User: The target is a UspA domain protein from Halalkalicoccus.

Target sequence: MQILVPIDGSGSSFDALRFGVEFARGFDADLAVVHFAAERTEATDDLFERARGEIRDGGLEADPELIETDVVTESGAARKVGERIVSLARERGYDHVVMGRATSGRLERFVVGSASEAVVEESDLPVTLIP

Starting nanobody, numbered sequentially: QVQLQESGGGLVQAGGSLRLSCAASGNTRSIGPMGWYRQAPGKEREFVAGINVDATSYADSVKGRFTISRDNAKNTVYLQMNSLKPEDTAVYYCAADDTVTNEEYWGQGTQVTVSS

The two are predicted to dock like this:
Amino acid sequence: MQILVPIDGSGSSFDALRFGVEFARGFDADLAVVHFAAERTEATDDLFERARGEIRDGGLEADPELIETDVVTESGAARKVGERIVSLARERGYDHVVMGRATSGRLERFVVGSASEAVVEESDLPVTLIP
Amino acid sequence: QVQLQESGGGLVQAGGSLRLSCAASGNTRSIGPMGWYRQAPGKEREFVAGINVDATSYADSVKGRFTISRDNAKNTVYLQMNSLKPEDTAVYYCAADDTVTNEEYWGQGTQVTVSS
């Protein structure tokens, strides 16, 4: 069983990562952690270092992976990222997606779009949303 | 605890430029998204610009005129404001999300006044 956790550095995505680690441990599943960006930067490296810390604190080891894509720079980027999550899951045979949902009233809502809406609408595999 | 301190506000003529800074201090390791809101007199506070990792976002009213950037080494976010209009007159507030506690921190605000 392979569980996919997309991360973007928001509190919601880290909540989803922490849940995904527990979920993977509970099912003795493999954890795949991904971030979508146009290019790798120092900010990406910092994100991955923090993600590794969360994964290790939860009792697992996994290396976050950068998925390079230009859709993050386009209009409607959040929806396109969601569509890319679904296509990635099909291509790689992931069994479950665990992802955050940006909460109203926090800054993350304005910077991190609603990729989860596209994933829920278009996915044919189980999706867990963490509020 | 995290403290946010804005600076760089002031009075500027329409068409002019200002650069706002917001320095985060304290226990900043878990800070993720940072950004700017503004509040004009008698109006509700509104989102202006935000940055998280490698993603940026802007309110429609400021796109093409304002640029947000971040210096992770200094825990500081910047807002470069170009082509300022009288409508941009407001108190500008820095905000930051804590990705562990899910708290949102706010600065005390800096006044920007654009004269016609």

Reply: All structures and binding changes here are a model's predictions, not observations.

User: What does Pro33Ala+Thr99Val+Asn102His do to the nanobody?

Reply: Computed binding is essentially unchanged, so the start remains the incumbent. In CDR1, Ala33 keeps proline's packing on target Leu107 and Glu108 but loses Ser10. In CDR3, Val99 lacks threonine's hydroxyl and its hydrogen bond to target Arg50, while His102 preserves asparagine's bonds to target Asp15 and Arg106.

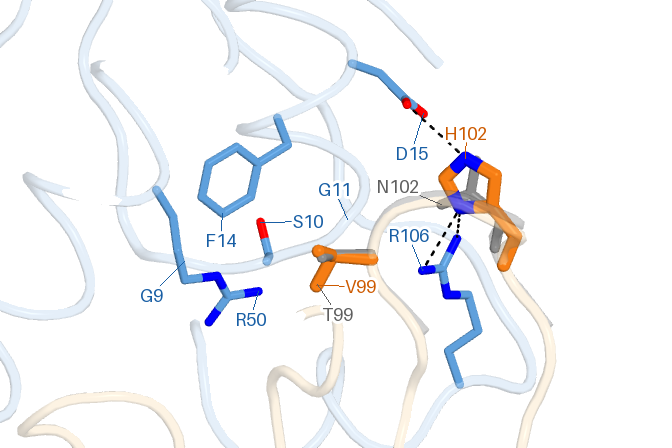
Thr99Val+Asn102His near target Phe14, Asp15 and Arg106, with old side chains gray, new ones orange and target residues blue. Throughout, dashed lines are the polar contacts of just the one model drawn; the discussion ignores those that don't recur across predictions.

User: And Asp97Asn+Thr99Ile, both in CDR3?

Reply: The calculation strongly disfavors it and finds no reliable pose. Asp97 hydrogen-bonds to target Glu108's backbone and Thr99 lies against target Ser10, Gly11 and Phe14, but which replacement hurts is unclear.

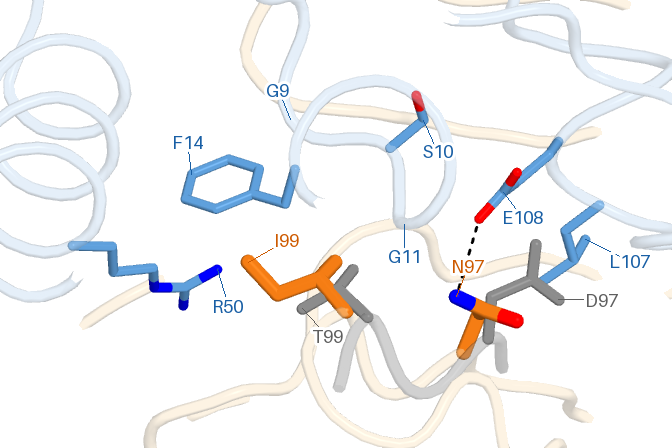
Asp97Asn+Thr99Ile near target Phe14 and Glu108.

User: Ala55Met+Glu104Gln?

Reply: Computed binding holds level, and the incumbent stays. CDR2 position 55 only grazes target Val111 either way. In CDR3, Gln104 loses glutamate's packing on target Arg106 and its bond to Leu107's backbone, with no evident net cost.

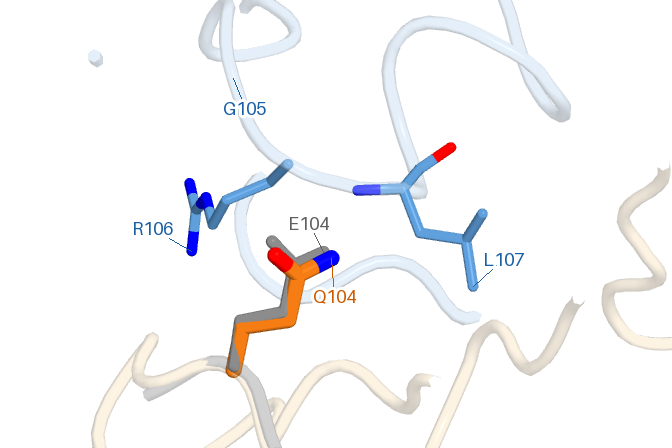
Glu104Gln beside target Gly105, Arg106 and Leu107.

User: How about Asp97Glu+Val100Arg+Asn102His, all in CDR3?

Reply: Computed binding goes up, making this the incumbent. The longer Glu97 trades aspartate's contacts with target Leu107 and Glu108's backbone for a salt bridge to target Arg106, which binder Glu104 now also bridges. His102 keeps the bond to target Asp15, and Arg100 finds no stable partner. Charge pairing plausibly helps, though no mutation is isolated.

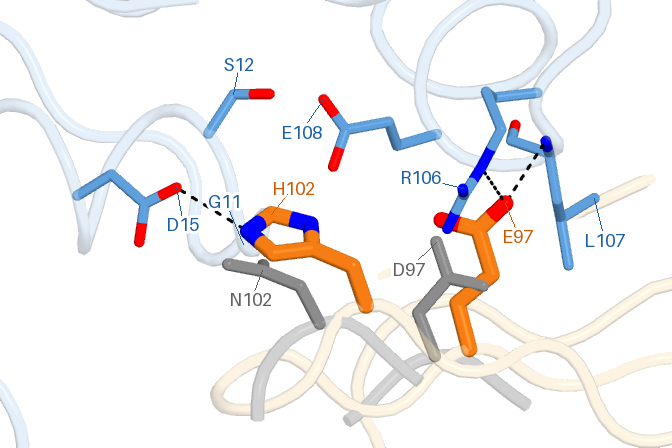
Asp97Glu+Asn102His near target Asp15 and Arg106.

User: Ser57Arg+Glu104Arg?

Reply: This is computed to be unfavorable. In CDR2, Arg57 keeps serine's bond to target Phe110's backbone. Arg104, however, puts positive charge near target Arg106, and the salt bridges from binder positions 97 and 104 vanish, a likely cost.

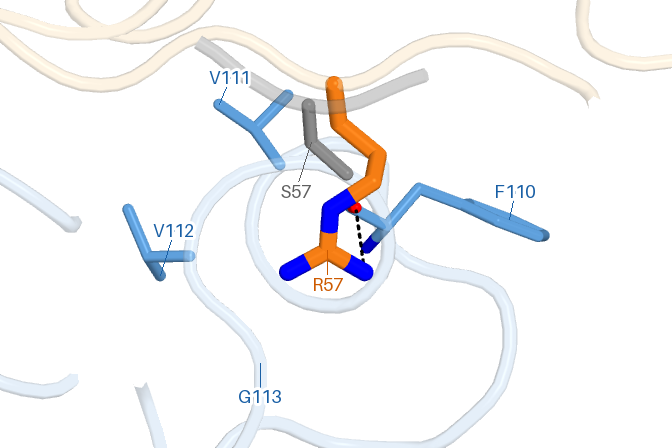
Ser57Arg beside target Phe110 and Val111.

User: What about Gly50Pro+Ile51Val in CDR2?

Reply: It is heavily disfavored by the calculation, with no dependable pose. Both original residues merely brush target Val111, so contacts explain little; proline may distort the nanobody's strand.

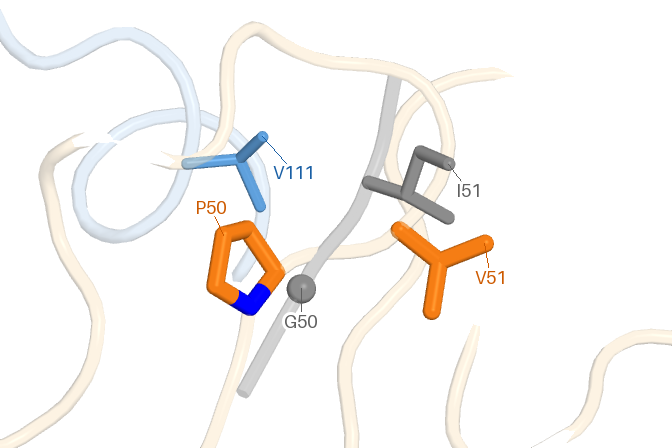
Gly50Pro+Ile51Val laid onto the earlier pose, near target Val111.

User: Ser30Gly+Pro33Ala+Thr99Ser?

Reply: Computed binding drops sharply. CDR1's Gly30 loses a faint touch on target Arg50, and Ala33 holds target Leu107 but not Glu108. Ser99 still bonds to Arg50 but no longer packs on target Ser10 and Gly11, and the Arg106 salt bridges disappear. Threonine's missing methyl may matter.

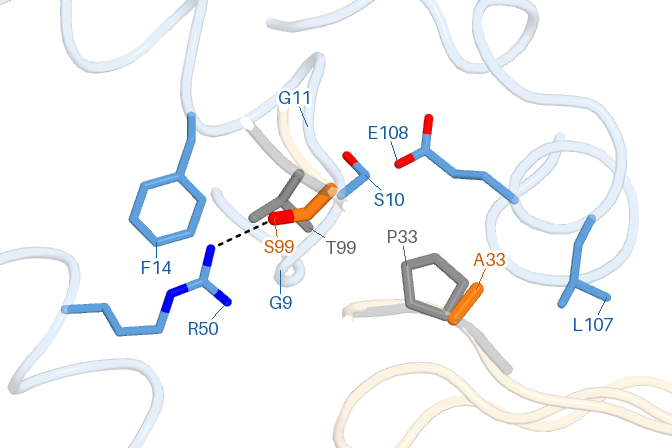
Pro33Ala+Thr99Ser near target Gly11, Arg50 and Leu107.

User: Pro33Leu+Asn52Leu?

Reply: The calculation favors this candidate, which becomes the incumbent. Leu33 keeps target Leu107 and exchanges Glu108 for Val111. In CDR2, Leu52 swaps asparagine's bond to target Asp8's backbone for packing on Gly9 and Ser10. Added nonpolar contact seems to outweigh the loss of binder Glu97's salt bridge.

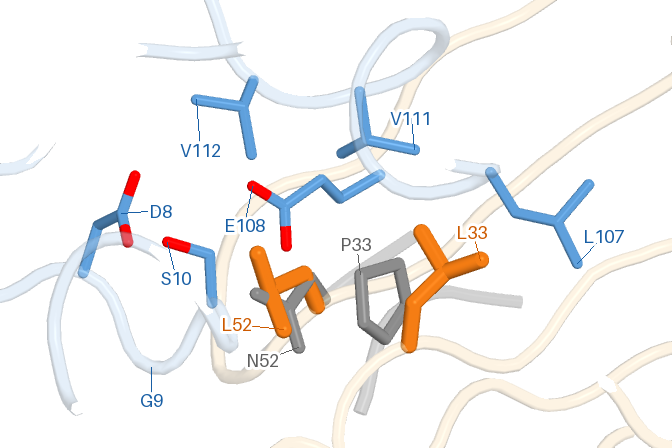
Pro33Leu+Asn52Leu near target Gly9, Leu107 and Val111.

User: Leu33Arg+Arg100Tyr?

Reply: This is computed to be very unfavorable. Arg33 bonds to target Glu108's backbone but loses Val111, bringing charge onto a greasy patch. Tyr100 forfeits the salt bridge that Arg100 makes to target Glu54 in the incumbent. Either could contribute.

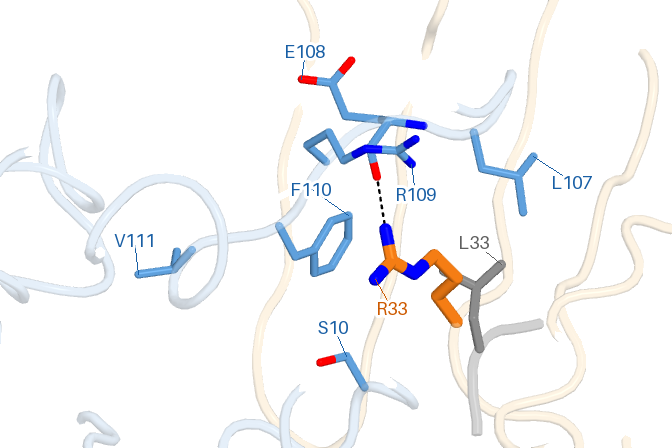
Leu33Arg near target Leu107, Glu108 and Val111.

User: Ser30Gly+Ser57Asn+Arg100Asp?

Reply: Computed binding goes down. Asp100 forms salt bridges with target Arg18 and Arg50, but now faces Glu54 with a like charge. Asn57 keeps the bond to target Phe110 while losing Val111, and Gly30 still skims Arg50. New salt bridges evidently guarantee no predicted gain.

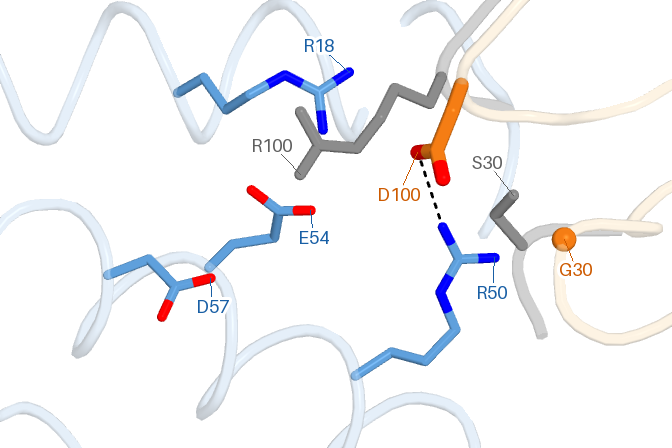
Ser30Gly+Arg100Asp near target Arg18, Arg50 and Glu54.

User: Ser57Trp+Glu97Asp?

Reply: The calculation is indifferent, so neither is kept. Trp57 retains target Val111 but loses the bond to Phe110. The shorter Asp97 gives up packing on target Arg106 and Leu107 and bonds to the Leu107 and Glu108 backbone. The contacts don't explain this tolerance.

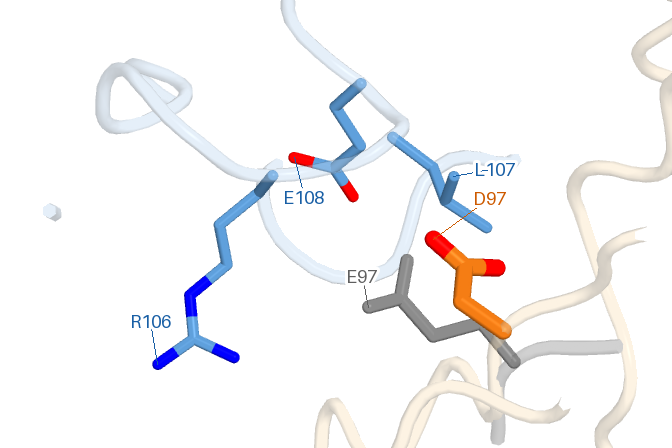
Glu97Asp beside target Arg106, Leu107 and Glu108.

User: Leu52Tyr+Glu97Tyr+Glu104Val?

Reply: Computed binding falls steeply, and no credible pose emerges. Tyrosines may crowd target Gly9 and Ser10 from position 52 and Leu107 from position 97, while both acids near target Arg106 are gone.

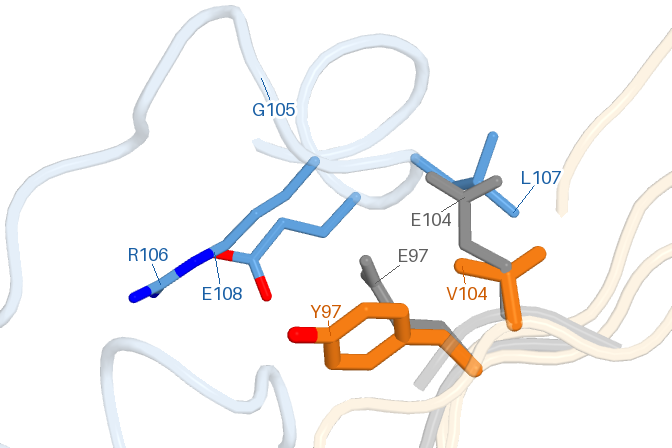
Glu97Tyr+Glu104Val laid onto the earlier pose, near target Arg106 and Leu107.

User: Ile31Gln+Arg100Lys+Glu104Leu?

Reply: It is strongly disfavored by the calculation. CDR1's Gln31 gains a backbone bond to target Arg50, but Lys100 loses the bridge to target Glu54 and Leu104 leaves Leu107. The nanobody shifts, pulling its framework Tyr37 and Phe47 off target Phe110, which probably costs packing.

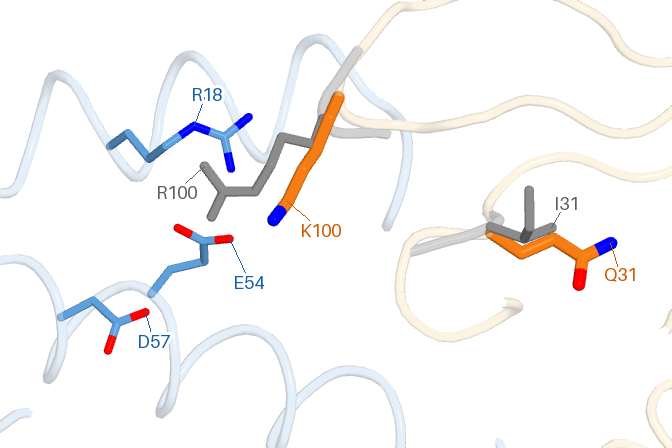
Ile31Gln+Arg100Lys near target Arg18 and Glu54.

User: Ser30Arg+Leu33Ala+Thr99Val?

Reply: This is computed to be favorable and becomes the incumbent. Arg30, like serine, hardly touches target Arg50. Ala33 keeps target Leu107 and swaps Val111 for Glu108, while binder Leu52 gains target Val111 and Val112, and binder Phe47 regains Leu107. Val99 keeps only target Phe14, losing the Arg50 bond. Ala33 and Val99 brought no gain in the first candidate, so any benefit may depend on neighbors such as Leu52.

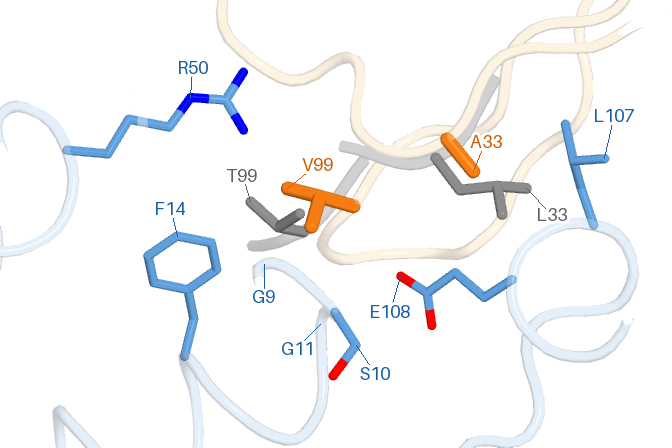
Leu33Ala+Thr99Val near target Phe14, Leu107 and Glu108.

User: Arg29Ser+Arg30Gly+Leu52Gly?

Reply: Computed binding plunges, with no trustworthy pose. CDR1's Arg29 bonds to target Arg50 through backbone and Arg30 is peripheral, so the likelier cause is removing Leu52's packing on target Gly9, Ser10, Val111 and Val112.

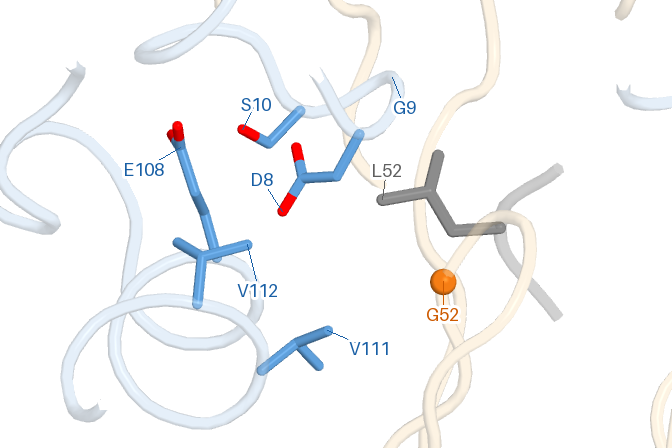
Leu52Gly near target Gly9, Val111 and Val112.

User: Gly35Phe+Val53Ile+Thr56Pro?

Reply: The calculation disfavors it by a wide margin. In CDR2, Ile53 keeps valine's contacts with target Ala43 and Leu47, and Pro56 loses a light touch on Val111. CDR1's Phe35 newly packs on target Leu107, Glu108 and Val111, but binder Ala33 and Phe47 lose Leu107, suggesting that the ring displaces its neighbors.

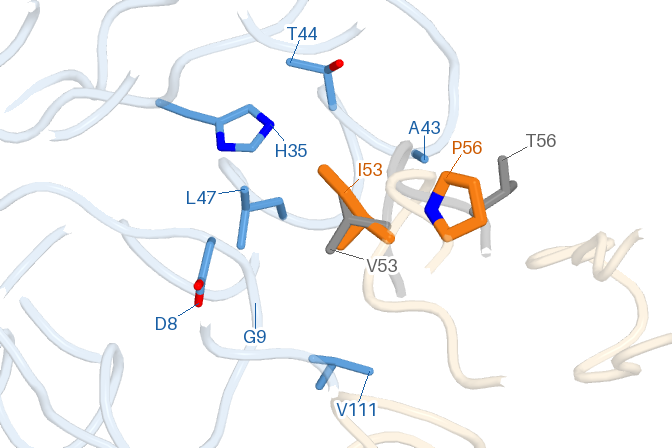
Val53Ile+Thr56Pro near target Ala43, Leu47 and Val111.

User: Gly35Ser+Leu52Ile+Asp54Phe?

Reply: This is computed to be highly unfavorable, without a convincing pose. CDR2's Phe54 cannot make aspartate's hydrogen bond to target His35. Ile52 changes the shape against target Val111, and Ser35 adds bulk near Leu107. Their effects can't be separated.

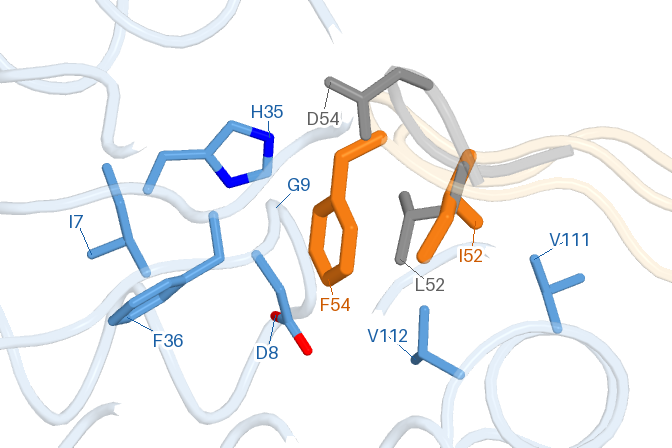
Leu52Ile+Asp54Phe laid onto the earlier pose, near target His35 and Val111.

User: Ala33Pro+Val99Ser?

Reply: Computed binding goes far down. Pro33 touches target Leu107 and Glu108 just as alanine does, whereas Ser99 loses valine's packing on target Phe14, and binder Glu104 leaves target Arg106. Both Ser99 candidates fare badly, making it the main suspect.

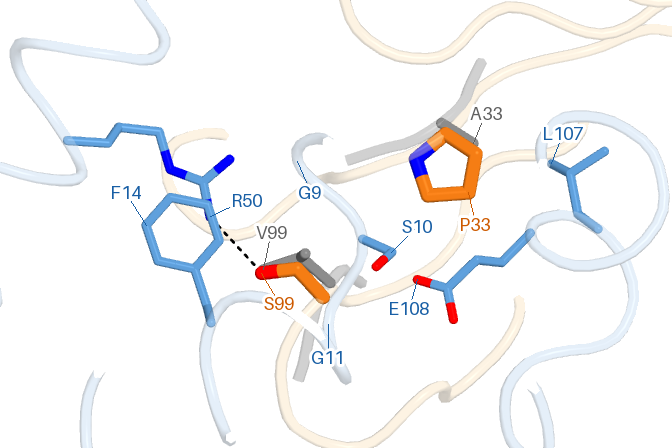
Ala33Pro+Val99Ser near target Phe14, Leu107 and Glu108.

User: Which design comes out best?

Reply: The one carrying Ser30Arg+Pro33Ala+Asn52Leu+Asp97Glu+Thr99Val+Val100Arg+Asn102His. Its computed binding is far above the start's, and its interface is confidently modelled.

Final sequence: QVQLQESGGGLVQAGGSLRLSCAASGNTRRIGAMGWYRQAPGKEREFVAGILVDATSYADSVKGRFTISRDNAKNTVYLQMNSLKPEDTAVYYCAAEDVRTHEEYWGQGTQVTVSS

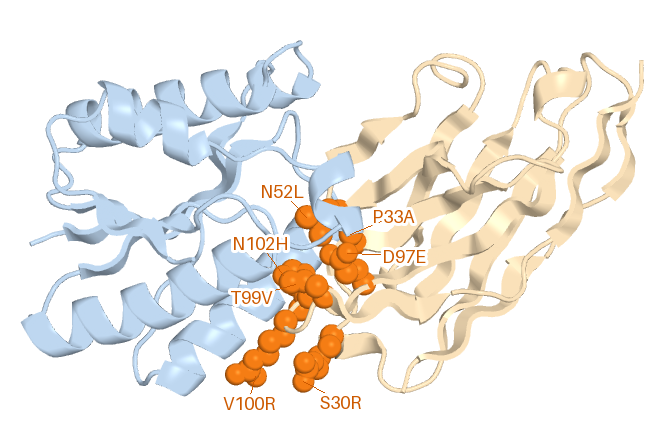
The final complex, target pale blue and binder pale orange, with side chains that differ from the start as orange spheres.

User: What does this target want from a binder?

Reply: The predictions favor nonpolar cover for target Leu107, Phe110, Val111 and Val112, supplied by binder Tyr37, Phe47 and Leu52, with alanine at 33. They favor a compact branched residue, valine or threonine, at binder position 99 near target Phe14, and acids at binder positions 97 and 104 near target Arg106, although the salt bridges come and go and Gln104 is tolerated. The best design also keeps binder Val53 against target Ala43 and Leu47, and binder Asp54 bonded to target His35.

Disfavored candidates suggest avoiding, on the binder, arginine at 33 or 104, serine at 99, replacing Leu52, and anything larger than glycine at 35 or 50. Every mutation came in combination, so these preferences remain inferences.